Designing a minibinder against a heavy-metal-associated domain

Look first at a cysteine in a loop just before the target's first helix. It opens a Cys-x-x-Cys motif, the classic metal-binding signature of this family, and it marks one end of our site. The target is the heavy-metal-associated domain-containing protein from Petroclostridium, possibly just one domain of it, and the binder is a helical protein of 94 residues.

Target sequence: MSSAVFNVQGMTCGNCVDMIRSSVGAIKGVDNVKINFDNKQVKVDFNPSMVQEQEIKNTITEMGYGIK

Starting binder: SRSEEMVRIARRSGGKYAKILHARGYDASEDEEEYEKLPDTVEGLAEAMLEEFAEADELAEDPENLSEEDMKKMARGQLIAMKFMRVVAEELNN

The two are predicted to dock like this:
């Protein structure tokens, strides 16, 4: 089980946070999504045998949010 | 698979609705009663998406001219997307 932390740009509202949490949580292999709205960080716990960090990153950027 | 395709649709459309509603000062989280009334199954939520995203997507083409009623329709679309993804995630983790 692995973890990644993403610094997400454009995550400026509660609706957006809810959509990101829901969207990332629906990736097969993601076990947990924790969002720190104050510092714009999304922490994801995932099974690296089922999903790669890059796929999680792609999901977030496909929603229109930047990642540093 | 079919669930993965529907999830991609929910992400794209729901994300679009959330950004537009935020720009207009509408907070879909205030519609908690509407969220609870939505179906609790993958099948029911997928049907709701098919019925309601077409209109919400049309409204999204002219986001600066949305009435309050239009924004409520779009907010319902966002809530459907969110609940669909939550229910799918629950099934993936069972």
């Amino acid at each position: 089980m692995s973890s990644a932390v993403f610094n997400v740009q454009g995550m400026t509202c509660g609706n957006c946070v809810d959509m990101i949490r829901s969207s990332v949580g629906a990736i097969k292999g993601v076990d947990n999504v924790k969002i720190n709205f104050d510092n714009k960080q999304v922490k994801v716990d995932f099974n690296p045998s089922m999903v790669q960090e890059q796929e999680i990153k792609n999901t977030i950027t496909e929603m229109g949010y930047g990642i540093k | 698979s079919r669930s993965e395709e529907m999830v991609r649709i929910a992400r794209r459309s729901g994300g679009k609705y959330a950004k537009i509603l935020h720009a207009r000062g509408y907070d879909a989280s205030e519609d908690e009663e509407e969220y609870e009334k939505l179906p609790d199954t993958v099948e029911g939520l997928a049907e709701a998406m098919l019925e309601e995203f077409a209109e919400a997507d049309e409204l999204a083409e002219d986001p600066e001219n949305l009435s309050e009623e239009d924004m409520k329709k779009m907010a319902r679309g966002q809530l459907i997307a969110m609940k669909f993804m939550r229910v799918v995630a629950e099934e993936l983790n069972n």

All the structures and binding outcomes here come from a model, and none from a measurement.

At the start, the binder's first helix reaches target C13, N15, S23, T59, M63 and Y65, and the following loop hydrogen-bonds to target N15. Its fourth helix runs along target N15, D18, M19, S22, S23 and A26 to K28. Each variant is made from, and compared with, the best design so far, the incumbent. Replacements are always in the binder.

Variant 1. We begin with R11→L, G15→T and A28→F, and predicted affinity decreases. The model cannot place this binder with confidence, so we have no new contacts to read. Leucine cannot make the hydrogen bond that R11 donates to the backbone of target S23, and the other replacements add bulk near target M19 and N15. Any of them could be responsible.

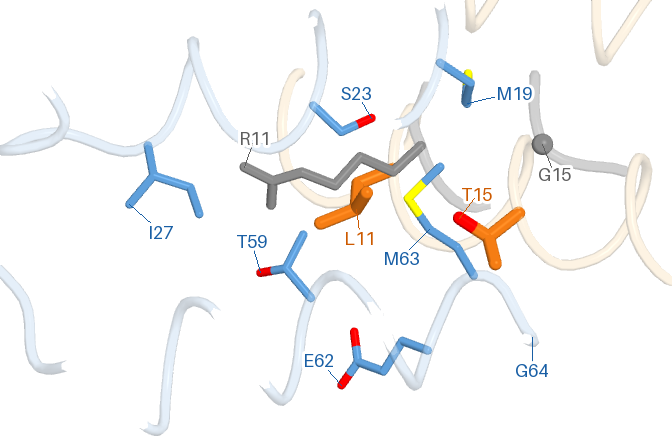
R11→L and G15→T near target M19, S23, T59 and M63, with old side chains gray, new ones orange and target residues blue. Here and below, any dashes link polar atoms that lie close in one sampled model; some don't hold up in repeat predictions, and the text doesn't count them.

Variant 2. Together, G15→A and Q78→M are predicted to stabilize the complex. In the first helix, the glycine only grazes target M19, whereas alanine's methyl group rests against target M63. In the fourth, methionine keeps glutamine's contacts with target N15 and M19 but is less polar. Both plausibly suit a methionine-rich surface, though we cannot divide the credit. This becomes the incumbent.

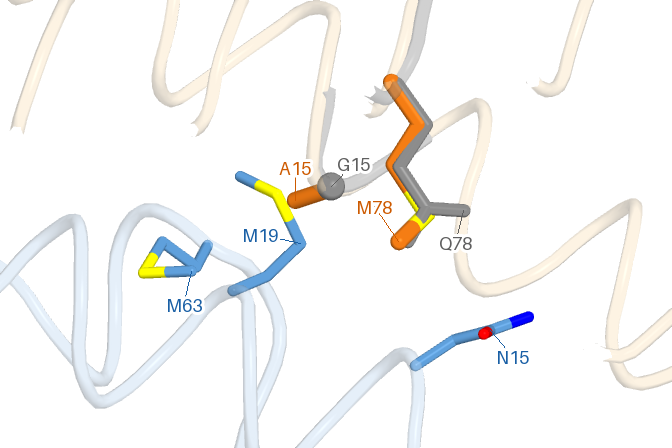
Q78→M and G15→A with target N15, M19 and M63.

Variant 3. The loop replacement D27→E leaves predicted affinity about the same. Aspartate skims target N15, and the longer glutamate skims target G14 as well. Binder S29 gains a hydrogen bond to target D18, with no evident benefit. We keep D27.

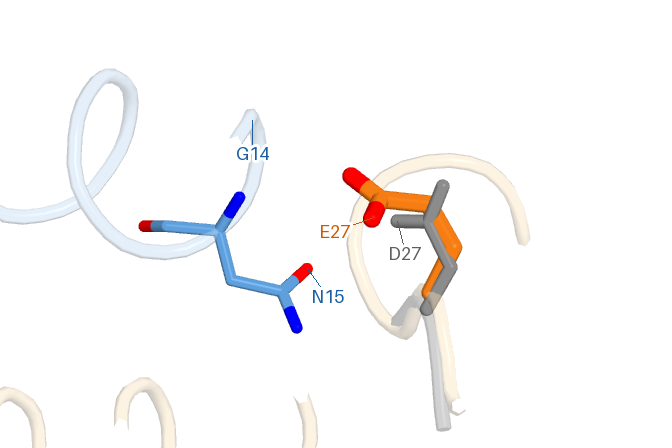
D27→E beside target G14 and N15.

Variant 4. With M78→N, the binder is less likely to bind, by the model, and its placement becomes uncertain. Both glutamine and methionine lie against target N15 and M19 from here, so asparagine may be too short, and it is also a poorer helix former. M78 stays.

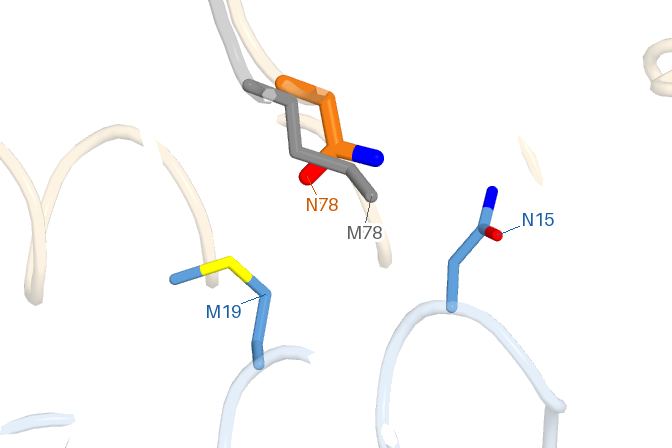
M78→N beside target N15 and M19.

Variant 5. Further along the fourth helix comes R86→N, and predicted affinity increases. The arginine has no lasting contact with the target, while asparagine hydrogen-bonds to target S22. A compact amide seems well matched to that hydroxyl, even though binder M82 and M85 lose their packing against target M19. We carry N86 forward.

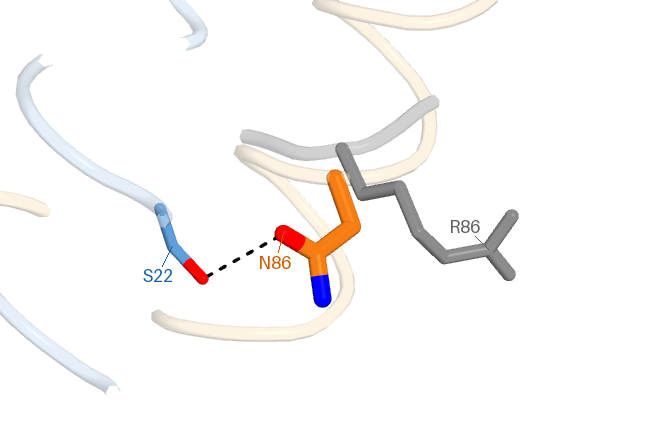
R86→N with target S22.

Variant 6. The combination K19→H, E58→R and M82→K is predicted to stabilize the complex greatly. M82 merely leans on target D18, whereas lysine forms a salt bridge with it, an attractive explanation. Meanwhile, histidine gives up K19's hydrogen bonds to the backbone of target M63 and G64, and only brushes target G10, C16 and Y65. Position 58, in the third helix, has no steady contact either way, and the binder loop loses its backbone hydrogen bonds to target N15. No replacement is isolated here, and all three enter the incumbent.

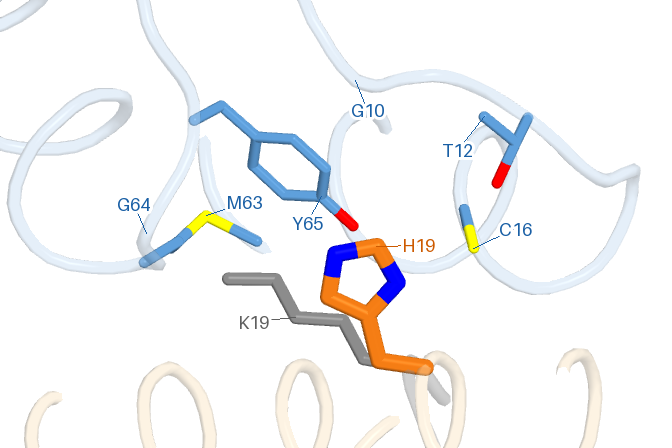
K19→H with target G10, C16, M63, G64 and Y65.

Variant 7. Next are A15→L, N86→L and L92→M, predicted to be severely damaging. L15 extends beyond target M63 to C16 and Y65, and binder H22 loses touch with target T12. L86 still meets target S22 but cannot hydrogen-bond, while M92 lies against target K28 as leucine does. Crowding at 15 and the missing bond at 86 are both plausible causes. We discard all three.

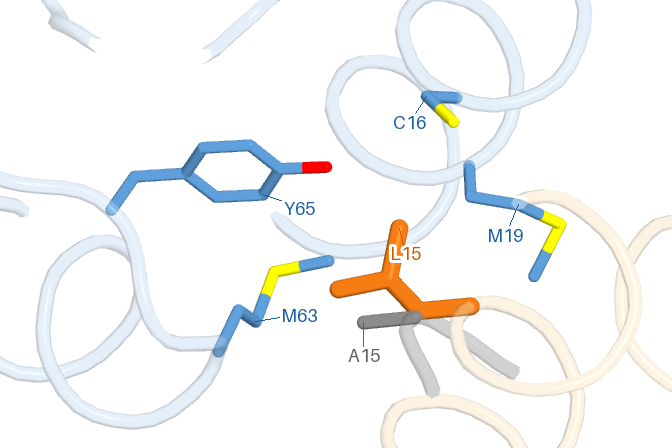
A15→L among target C16, M19, M63 and Y65.

Variant 8. H22→D, in the first helix, is predicted to be tolerated, with no clear gain. Histidine sits against target T12 and C13; aspartate keeps C13 and hydrogen-bonds to target N15. Hydrogen bonds also appear from the binder loop to target N15 and from binder H19 to the backbone of target M63. Notice that extra bonds need not improve a prediction. H22 stays.

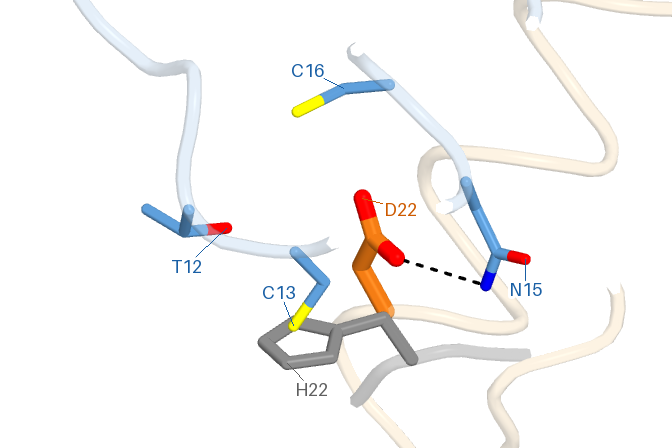
H22→D with target T12, C13, N15 and C16.

Variant 9. Reversing a charge with R11→E makes predicted affinity decrease sharply. Arginine donates a hydrogen bond to the backbone of target S23 and packs against S23 and T59. Glutamate still hydrogen-bonds to that serine, but it loses T59 and cannot donate to a backbone carbonyl. The site seems to prefer a long, positive donor, and R11 remains.

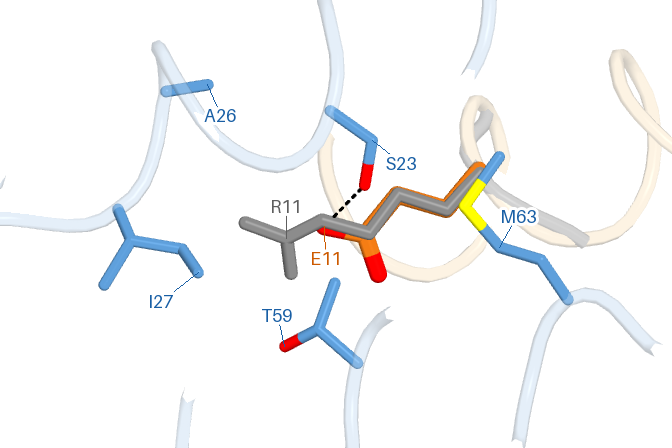
R11→E near target S23, T59 and M63.

Variant 10. Pairing H22→I with A89→F makes binding far less likely, by the model, and no reliable arrangement emerges. Isoleucine puts a branched, nonpolar group where histidine meets target T12 and C13. Phenylalanine may be too large where A89, in the fourth helix, grazes target G25 and A26. We cannot separate these effects, and keep neither replacement.

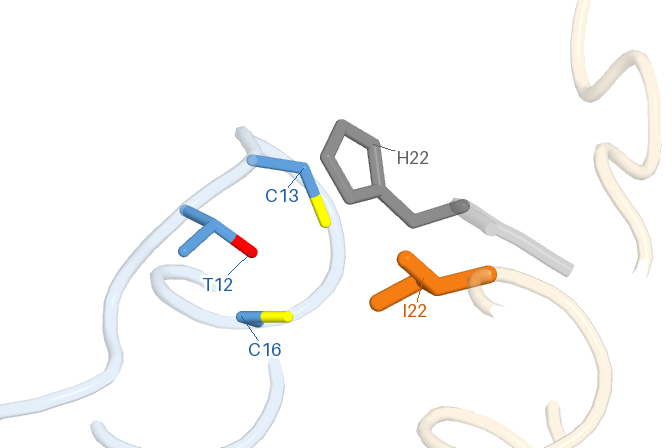
H22→I near target T12, C13 and C16.

Variant 11. The set H22→E, K82→M and N93→S is predicted to destabilize the complex. E22 hydrogen-bonds to target T12 and stays against C13, while S93 loses asparagine's faint contact with target G25 and V30. Methionine at 82 trades the salt bridge to target D18 for simple packing. That fits a role for K82 without proving it, and the incumbent stands.

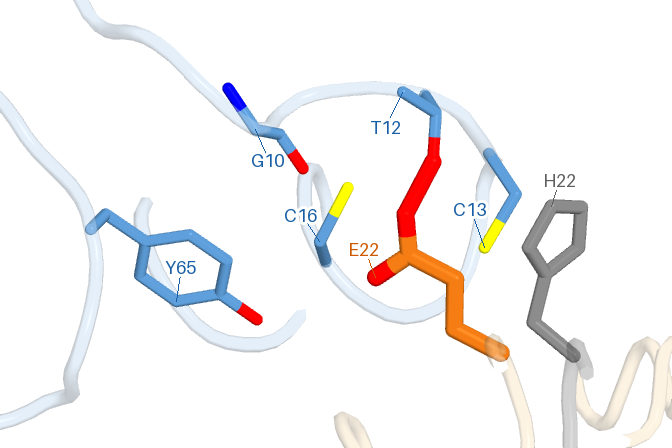
H22→E with target T12, C13 and C16.

Variant 12. A81→S adds just a hydroxyl to the fourth helix, and predicted affinity decreases. Alanine has no steady target contact, and serine barely reaches target M19. Perhaps a polar group is unwelcome beside that methionine, or serine weakens the helix; the contacts do not settle it. We retain A81.

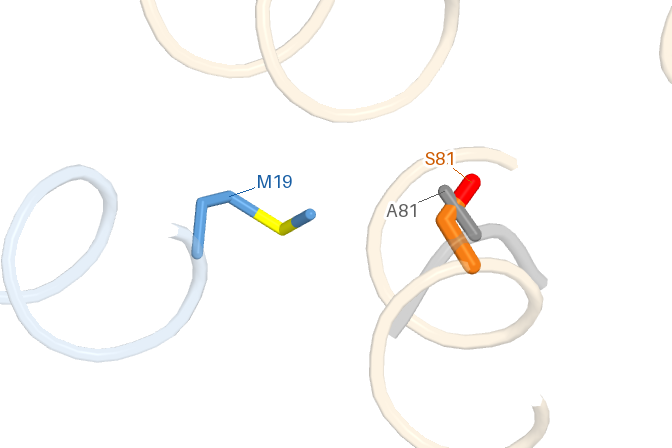
A81→S beside target M19.

Variant 13. In the loop, Y26→E is predicted to be highly damaging. The incumbent's tyrosine has no persistent target contact, and glutamate only skims target N15, so the contacts do not explain the loss. The ring may support the binder's own structure. Y26 stays.

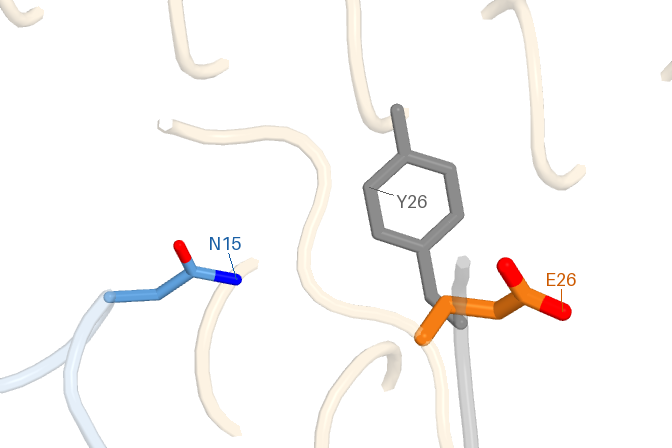
Y26→E beside target N15.

Variant 14. For A18→L, in the first helix, predicted affinity is essentially unchanged. Leucine keeps alanine's contacts with target N15 and C16 and adds target M19. However, binder H22 loses target T12 and binder M78 loses target N15, so gains and losses may cancel. We keep A18.

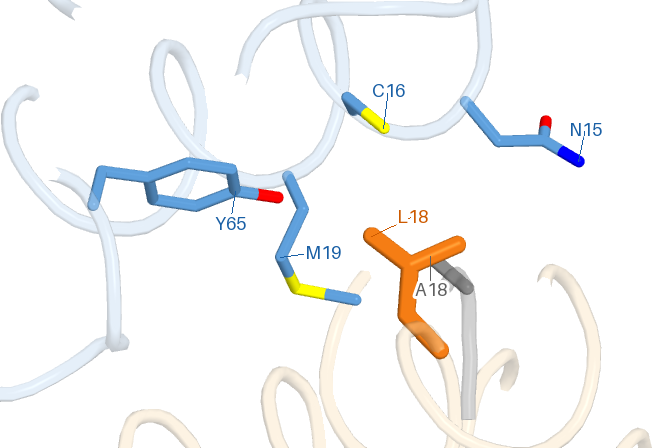
A18→L with target N15, C16 and M19.

Variant 15. A28→R with M85→A is predicted to destabilize the complex strongly. In the loop, arginine loses alanine's light touch on target N15. In the fourth helix, M85 spans target S22, S23 and A26, whereas alanine reaches only S22. That lost packing is the likelier cause, although it is not tested alone. Neither replacement is kept.

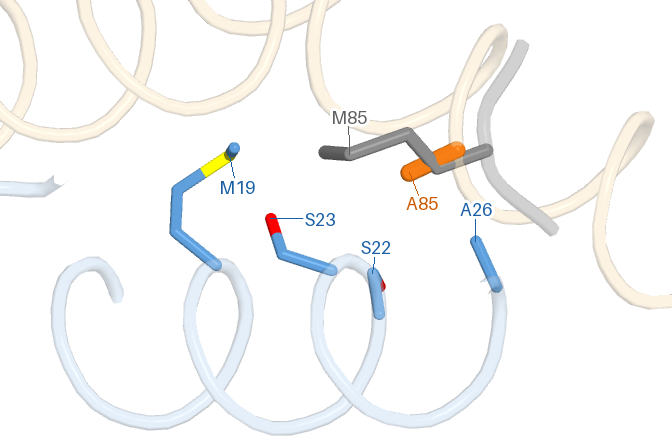
M85→A with target S22, S23 and A26.

Variant 16. With G14→N and A15→V, predicted affinity decreases steeply, and the model finds no convincing placement. G14 grazes target M19 and A15 rests on target M63, so larger side chains may hold the first helix away. Threonine, leucine and valine at 15 all appear in poorer variants, though always with other replacements. The incumbent holds.

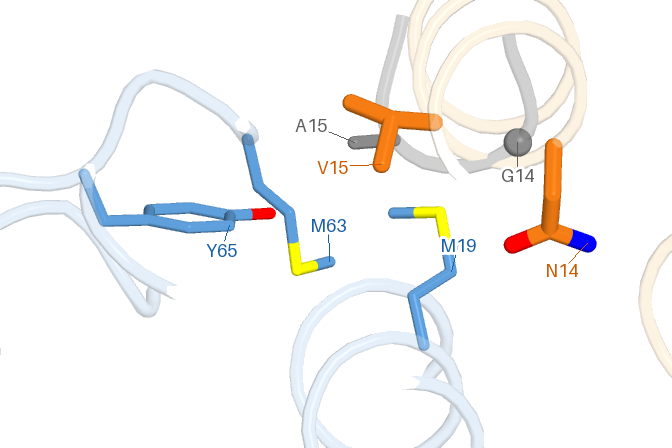
A15→V and G14→N near target M19, M63 and Y65.

Variant 17. Taken together, E5→A, H22→D and A54→P are predicted to be tolerated, but no more. D22 again touches target C13 and hydrogen-bonds to target N15, echoing variant 8. Positions 5 and 54, in the first and third helices, make no steady target contact before or after. We adopt none of them.

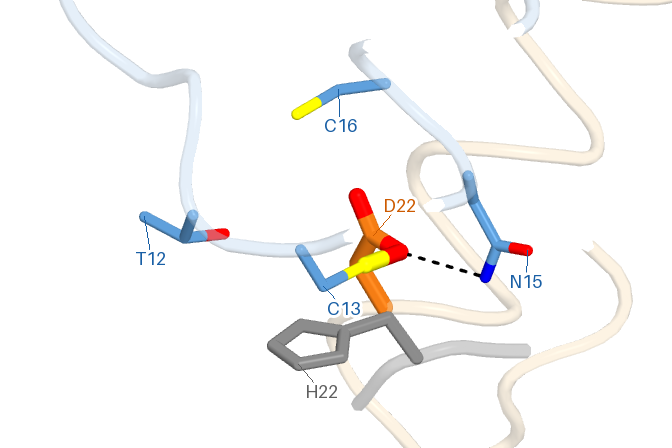
H22→D beside target T12, C13, N15 and C16.

Variant 18. The replacements A18→L, V42→A and E90→K make binding about as likely as before, by the model. L18 again adds target M19, while binder H22 and M78 lose the same contacts as in variant 14. Positions 42 and 90, in the third and fourth helices, do not engage the target. The incumbent is unchanged.

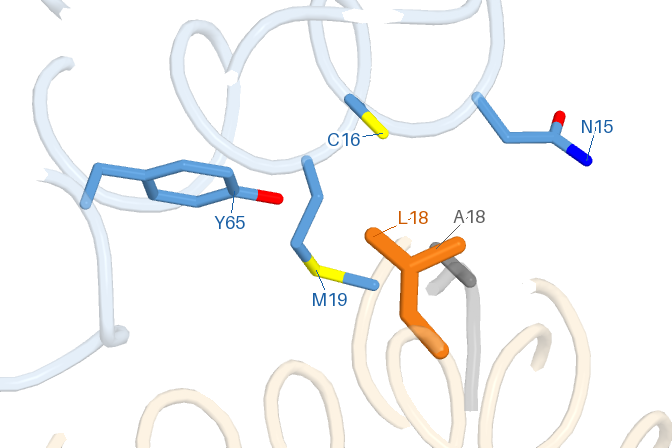
A18→L among target N15, C16, M19 and Y65.

The best design overall is therefore variant 6, carrying G15→A, K19→H, E58→R, Q78→M, M82→K and R86→N. Its interface is modelled with confidence, and it is predicted to bind far better than the starting binder.

Final binder: SRSEEMVRIARRSGAKYAHILHARGYDASEDEEEYEKLPDTVEGLAEAMLEEFAEADRLAEDPENLSEEDMKKMARGMLIAKKFMNVVAEELNN

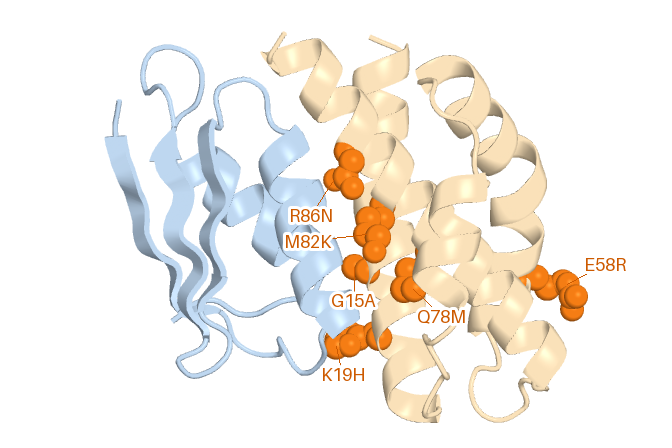
The final complex, with the target pale blue, the binder pale orange and side chains that differ from the start as orange spheres.

So what does this target want? On the binder's first helix, the predictions favor arginine at 11, against target S23 and T59, and a small alanine at 15, against target M63. Position 18 accepts alanine or leucine beside target N15 and C16, and position 22 accepts histidine or aspartate beside target C13.

On the binder's fourth helix, they favor methionine at 78 against target N15, lysine at 82 opposite target D18, and asparagine at 86 to hydrogen-bond with target S22. Methionine at 85 covers target S22, S23 and A26, and leucine at 92 meets target K28. The evidence for 15, 82, 85 and 92 comes only from combined replacements.

The predictions argue against glutamate at binder positions 11 or 26, asparagine at 78 and serine at 81. More tentatively, they discourage added bulk at 14, 15 or 89, and trimming the side chain at 85.